# Designing a nanobody against an antibiotic biosynthesis monooxygenase

Target, an antibiotic biosynthesis monooxygenase from Pseudonocardiales: MAIVVRAELRIAPGTREEFLKAATALTDAAAKEAGTLRYDWYTSDDPTEFVVIEEYADPDAALAHNQNCAVLLRRIGKVAEITSADLHGYLGPTLEAWVAERSFAHAYSPLG

Starting nanobody (numbered sequentially along the chain): QVQLQESGGGLVQPGGSLRLSCAASGRTDKYFIDGWFRQAPGKGREFVASISSDGDYTDYTDSVKGRFTISRDNAKNTMYLQMNNLKPEDTATYYCARVVFFFFVISERDYQHWGQGTQVTVSS

Structure prediction before any mutation:
């Protein structure tokens, strides 16, 4: 049903302002997407480390977010790397395949 | 389970034009991004252009902006790359590719499905 994602990112030194502009634009775009229920950014004592928590109504909503925000997501990718991604829920075959190919990513099924 | 097939490559003089096509067959997802990549001899594969499944969102690498136009015809399940004012540095094998899900599209690694490539040669 709902998909909950926690991802950790590390940004390149000196790119914090560029990253925050893109992350803010992403948050604003996500707020307009009916299927995107949560899109929150967090930081730590290390100014290059960020966490995003995302929630989608279903797997299709996550795919729709990717299509809608592809340009902004590419801007983030120019200055940041994913160091960890935990996906929770009934992910479906597309998200499961994505996780299976990446050692930093893990999938968790609902406790049934 | 989706298959991608490029066509339209060839030999052209500098300043000429070519239109590449990428026909998709098999399973079709509602949301995806299609892209064009190219690889010149002795170089890595580089991003050229991308388009969303609904056609509303496009992106281009700087060196082709204003000269190349990406488009799609969803009735034919086909993506196109119109390449105008071609230069010798555009010489490469051109690949189409599809990504359905990703975090931060940044490289060819994120694309899950690839065509076999079509050669574009720009030479006097």
């Amino acid at each position: 049903m709902a998909i909950v994602v926690r991802a950790e990112l590390r940004i390149a030194p000196g790119t914090r302002e560029e990253f925050l502009k893109a992350a803010t634009a992403l948050t604003d775009a996500a707020a307009k997407e009916a299927g995107t229920l949560r899109y929150d950014w967090y930081t730590s004592d290390d100014p290059t480390e960020f966490v995003v928590i995302e929630e989608y109504a279903d797997p299709d909503a996550a795919l729709a977010h990717n299509q809608n925000c592809a340009v902004l997501l590419r801007r983030i990718g120019k200055v940041a790397e994913i160091t960890s991604a935990d996906l929770h829920g009934y992910l479906g075959p597309t998200l499961e395949a994505w996780v299976a190919e990446r050692s930093f990513a893990h999938a968790y099924s609902p406790l049934g | 389970q989706v298959q991608l097939q490029e066509s339209g490559g060839g030999l052209v003089q500098p300043g000429g034009s070519l239109r590449l096509s990428c026909a998709a067959s098999g399973r079709t997802d509602k949301y995806f991004i299609d892209g064009w990549f190219r690889q010149a001899p002795g170089k890595g594969r580089e991003f050229v252009a991308s388009i969303s499944s609904d056609g509303d969102y496009t992106d281009y690498t700087d060196s082709v902006k204003g000269r190349f136009t990406i488009s799609r015809d969803n009735a034919k399940n086909t993506m196109y790359l119109q390449m105008n004012n071609l230069k010798p540095e555009d010489t490469a094998t051109y690949y189409c590719a599809r990504v359905v899900f990703f975090f931060f599209v940044i490289s060819e690694r994120d694309y899950q499905h690839w065509g076999q490539g079509t050669q574009v040669t720009v030479s006097s």

All structures and binding changes here are computed predictions, not measurements.

## Step 1

Q: In CDR3, binder Phe104 rests against target Leu9, Leu73, Ile76 and Ile82, while Ser107 has no steady partner. Is binding preserved with F104L and S107R?

A: Preserved and improved, the model predicts, so both mutations stay. Leu104 meets target Ala7, Leu9, Val52 and Ile82, Arg107 reaches Gly77, and binder Val105 gains hydrophobic contacts. Leucine may fit this pocket better, but either mutation could be responsible.

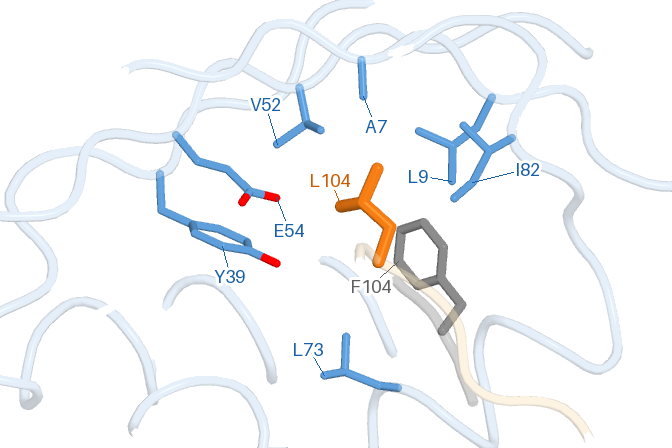
F104L beside target Ala7, Leu9, Val52 and Ile82, with the old side chain gray, the new one orange and target residues blue. Here and below, any dashes link polar atoms that lie close in one sampled model; a bond that most other predictions lack is treated as absent in the text.

## Step 2

Q: Binder Asp110, in CDR3, forms a salt bridge with target Arg102. Can the D110Y variant out-bind the best design so far?

A: No, it is predicted to fall short. Tyr110 only grazes the target. A neutral ring cannot replace the charge pairing, which probably explains the loss.

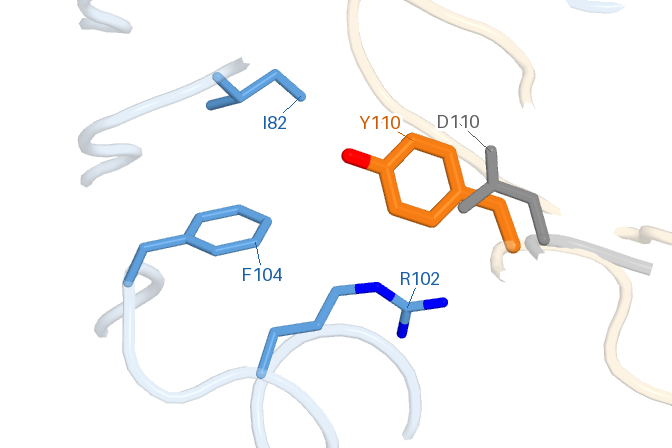
D110Y with target Ile82, Arg102 and Phe104.

## Step 3

Q: Binder Phe32 in CDR1 hardly reaches target Gln67, while Asp54 in CDR2 hydrogen-bonds to it. How would binding shift with F32N and D54K?

A: It would likely weaken sharply. Both new residues merely brush the target, and binder Tyr31 loses target Asp60. The missing hydrogen bond may matter, as may any support Phe32 gives its own loop.

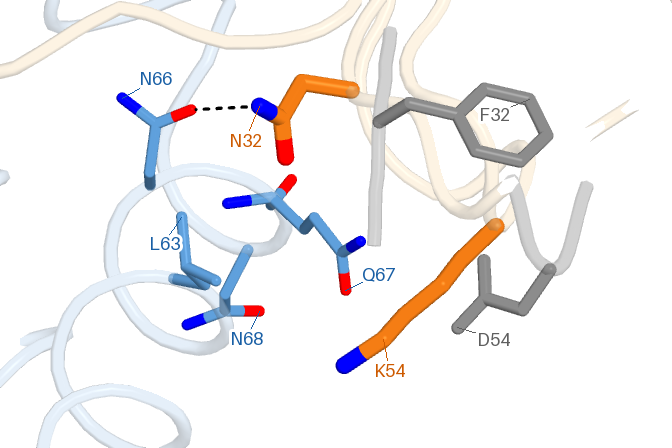
F32N and D54K near target Gln67 and Asn68.

## Step 4

Q: Binder Ser52, in CDR2, sits against target Gln67. What would you expect S52R to do to binding, if anything?

A: Probably weaken it greatly. The model finds no reliable placement for the complex, so the new contacts are unknown. Arginine may simply be too large for this spot.

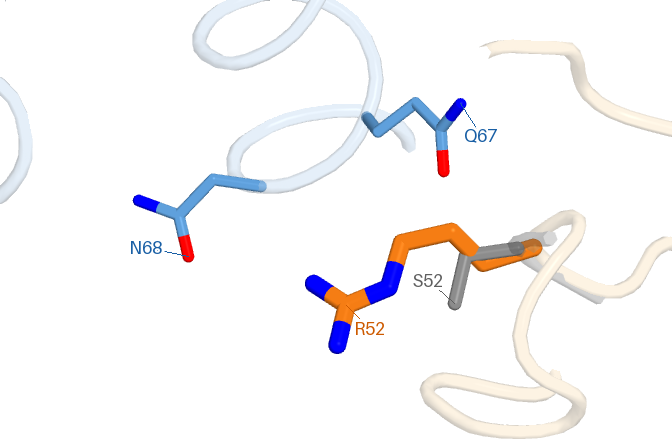
S52R with target Gln67 and Asn68.

## Step 5

Q: Binder Val105, in CDR3, touches target Ile76, Gly77 and Ile82. Should V105W worry us or reassure us?

A: It should worry us, as binding is predicted to worsen. Trp105 contacts target Leu73, Gly77, Glu81 and Ile82 but gives up Ile76. The large ring probably sits less snugly against this helix and strand than valine does.

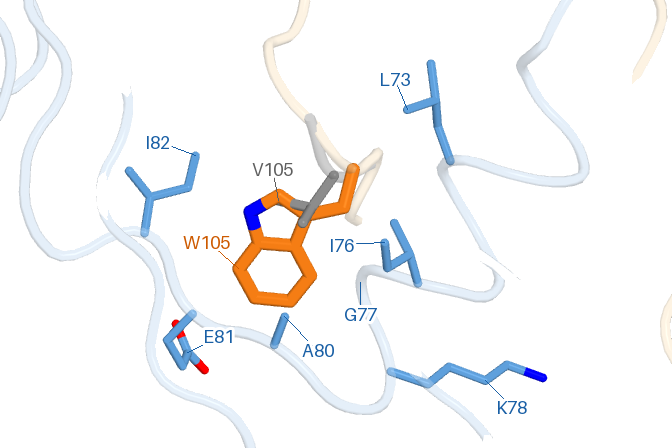
V105W among target Leu73, Ile76, Gly77, Glu81 and Ile82.

## Step 6

Q: Binder Lys30 in CDR1 skims target Gln67, and Leu104 contacts target Ala7, Leu9, Val52 and Ile82. With K30Y and L104V, is binding increased, decreased or unchanged?

A: Decreased, by prediction. Tyr30 stays peripheral, and Val104 no longer reaches Ala7. The shorter side chain may underfill the pocket, though K30Y could contribute.

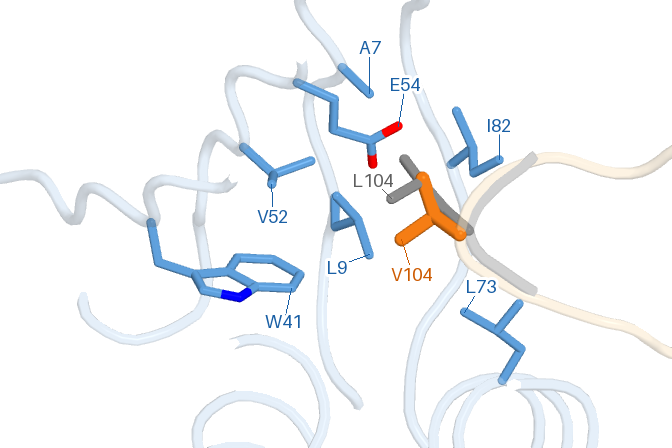
L104V with target Ala7, Leu9, Val52 and Ile82.

## Step 7

Q: Binder Tyr31, in CDR1, lies across target Asp60, Leu63, Ala64 and Gln67. Is binding preserved with Y31V?

A: No, predicted binding is greatly reduced. Val31 keeps only a faint touch on Gln67, and binder Ser53 loses its backbone hydrogen bond to that residue. Valine seems too short to cover this helix face, and new CDR3 contacts do not compensate.

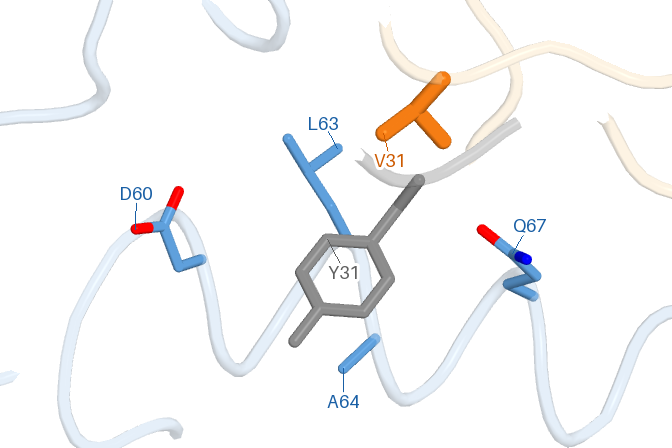
Y31V with target Asp60, Leu63, Ala64 and Gln67.

## Step 8

Q: Binder Ile106, in CDR3, leans on target Leu73 and Arg74, with a backbone-to-backbone hydrogen bond to Leu73. Can the I106L variant out-bind the best design so far?

A: Yes, the model says it can, and the mutation is kept. Leu106 has the same partners and hydrogen bond, so its contacts do not explain the gain. Branching farther from the backbone may ease the fit.

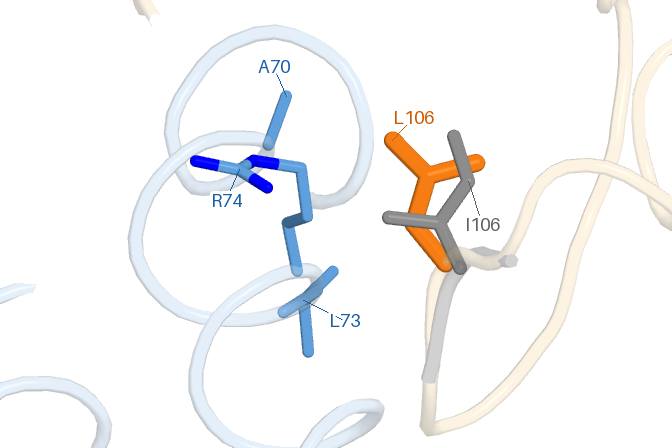
I106L with target Ala70, Leu73 and Arg74.

## Step 9

Q: Binder Asp59, in CDR2, touches target Val71 and forms a salt bridge with Arg74. How would binding shift with D59Y?

A: It would likely weaken a great deal. Tyr59 lies against Val71 and Arg74 and hydrogen-bonds to target Lys78, but the salt bridge is gone. This basic patch appears to favor a negative partner.

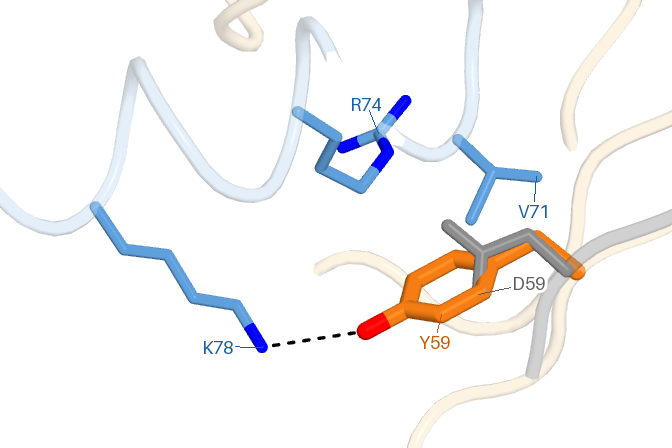
D59Y with target Val71, Arg74 and Lys78.

## Step 10

Q: Binder Phe103, in CDR3, contacts target Val5 and Trp98. What would you expect F103L to do to binding?

A: Probably strengthen it, so this becomes the best design so far. Leu103 keeps both partners and adds target Ile82, while binder Val100 gains target Leu63 and Thr94. A smaller hydrophobic side chain may let the loop settle better.

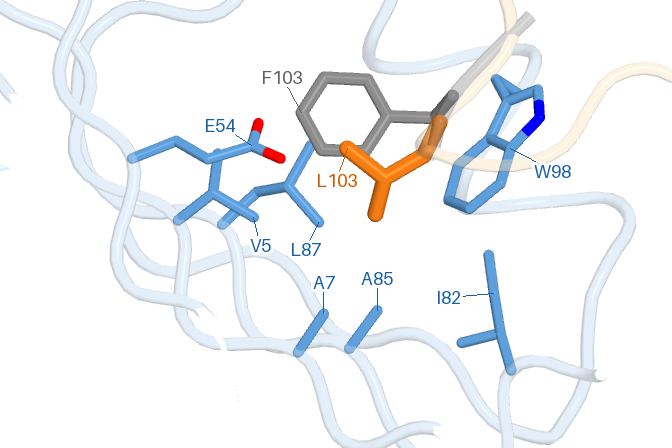
F103L among target Val5, Ile82 and Trp98.

## Step 11

Q: Binder Ser52 rests on target Gln67, and Leu106 on target Leu73 and Arg74. Should S52D with L106S worry us or reassure us?

A: Worry us, since binding is predicted to worsen severely. Asp52 hydrogen-bonds to Gln67, but binder Asp54 loses its own bond there. Ser106 keeps the backbone bond and both neighbors with much less hydrophobic surface. Either the adjacent negative charges or the smaller side chain could be responsible.

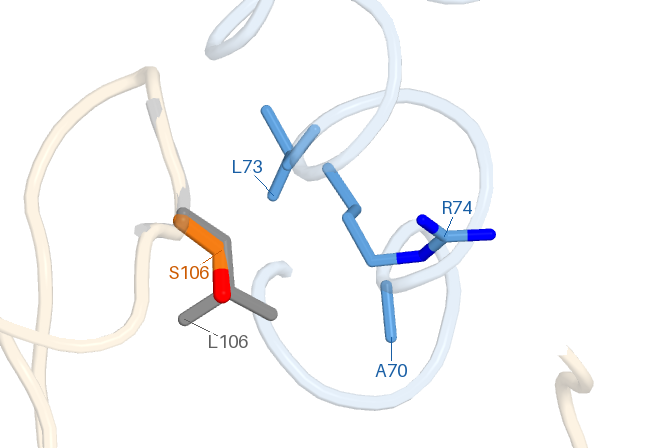
L106S with target Ala70, Leu73 and Arg74.

## Step 12

Q: Binder Asp59 pairs with target Arg74, and Leu103 touches target Val5, Ile82 and Trp98. With D59E and L103H, is binding increased, decreased or unchanged?

A: Greatly decreased, in the model. Glu59 retains the salt bridge, while His103 loses Ile82 and hydrogen-bonds to target Glu54. A polar ring in largely hydrophobic surroundings is a plausible cause, though the longer acid may also fit poorly.

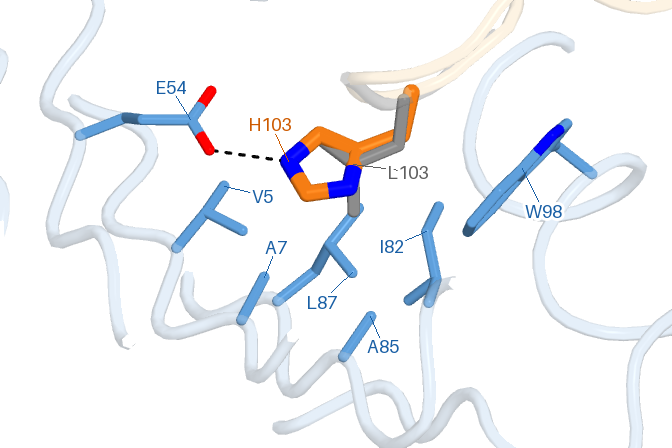
L103H with target Val5, Glu54, Ile82 and Trp98.

## Step 13

Q: Binder Tyr57 in CDR2 touches target Asn68, and Phe101 in CDR3 contacts target Leu63, Leu95 and Trp98. Is binding preserved with Y57I and F101Q?

A: Preserved and improved, by prediction, and both are carried forward. Ile57 still meets Asn68, while Gln101 keeps Trp98 and hydrogen-bonds to target Arg102. Binder Phe102 gives up its backbone bond to target Asn66 and gains Val5, Ala62 and Leu87. This apparent rearrangement of CDR3 may help, but neither mutation is tested alone.

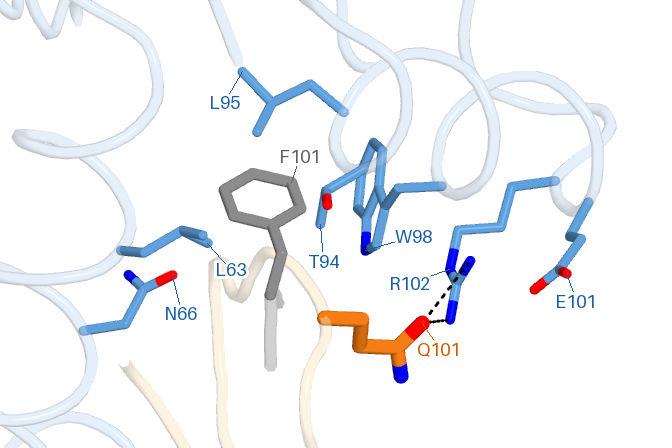
F101Q with target Leu63, Leu95, Trp98 and Arg102.

## Step 14

Q: Binder Ser53 in CDR2 hydrogen-bonds to target Gln67, while Arg107 touches target Gly77 and forms a salt bridge with Glu81. Can S53H with R107Y out-bind the best design so far?

A: No, the prediction is a tie, and neither is adopted. His53 keeps only the backbone hydrogen bond. Tyr107 trades the salt bridge for broader packing and hydrogen bonds to the backbone of target Ala80 and Ile82. Gains and losses may cancel.

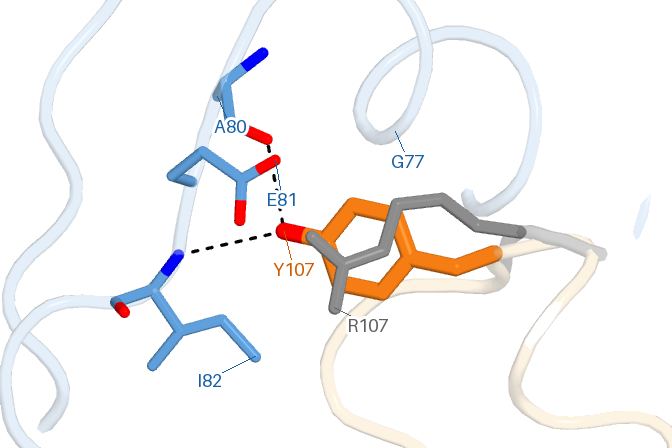
R107Y with target Gly77, Ala80, Glu81 and Ile82.

## Step 15

Q: Binder Tyr31 covers target Asp60, Leu63, Ala64 and Gln67, and Ser52 also touches Gln67. How would binding shift with Y31R and S52A?

A: It would probably not shift, so the best design so far stands. Arg31 covers the same residues and adds a salt bridge to Asp60. Ala52 still touches Gln67, though binder Ser53 loses its backbone bond. Given the valine result, reach seems to matter more than aromaticity at position 31.

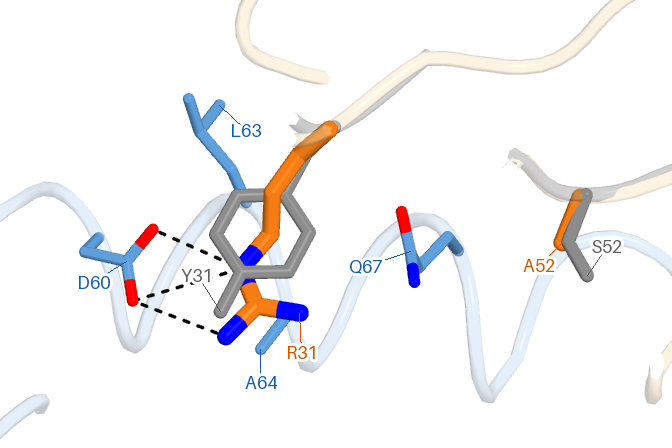
Y31R and S52A with target Asp60, Leu63, Ala64 and Gln67.

## Step 16

Q: Binder Asp59 and Arg107 form salt bridges with target Arg74 and Glu81, respectively. What would you expect D59W with R107Q to do to binding?

A: Probably weaken it substantially. Trp59 lies on target Ala70 and Val71, and Gln107 hydrogen-bonds to Glu81 and the nearby target backbone, but both salt bridges vanish. Steps 9 and 14 make position 59 the likelier culprit, without proving it.

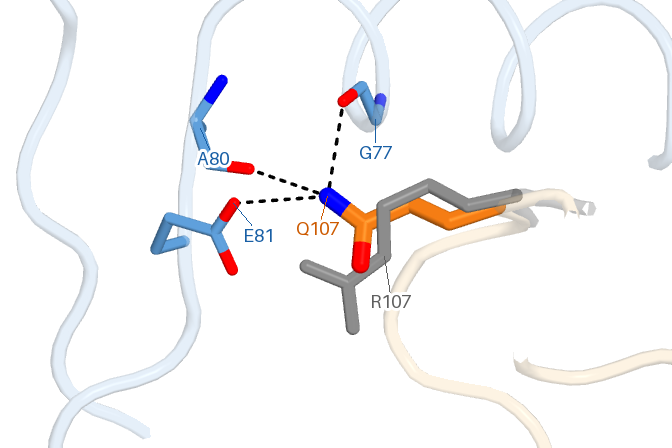
R107Q with target Gly77, Ala80 and Glu81.

## The final design

The best design overall comes from step 13 and carries Y57I, F101Q, F103L, F104L, I106L and S107R. Its modelled interface is confident, and it is predicted to bind far better than the start.

Final nanobody: QVQLQESGGGLVQPGGSLRLSCAASGRTDKYFIDGWFRQAPGKGREFVASISSDGDITDYTDSVKGRFTISRDNAKNTMYLQMNNLKPEDTATYYCARVVQFLLVLRERDYQHWGQGTQVTVSS

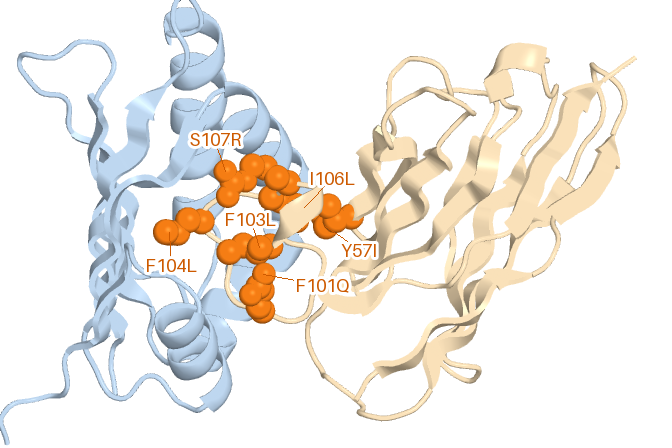
The whole final complex, with the target pale blue, the binder pale orange and side chains that differ from the start as orange spheres.

## What this target wants

The predictions favor a hydrophobic CDR3 of mostly moderate-sized side chains. Binder Phe102 lies among target Val5, Ala62, Leu87, Leu95 and Trp98, while Leu103 ends up against Asn66. Leu104, Val105 and Leu106 continue across target Ala7, Ile82, Ile76 and Leu73. Beside this core, binder Gln101 and Arg107 pair with target Arg102 and Glu81.

Along the target helix from Asp60 to Arg74, the predictions favor a long side chain at binder position 31, a small neutral one at 52, hydrogen bonding to Gln67 from 53, and aspartate at 59 facing Arg74.

They argue against bulk at binder positions 52 and 105, a short side chain at 31, and tyrosine in place of aspartate at 59 or 110. Less certainly, because the evidence comes from paired mutations, they disfavor lysine at 54, valine at 104 and polar residues at 103 or 106.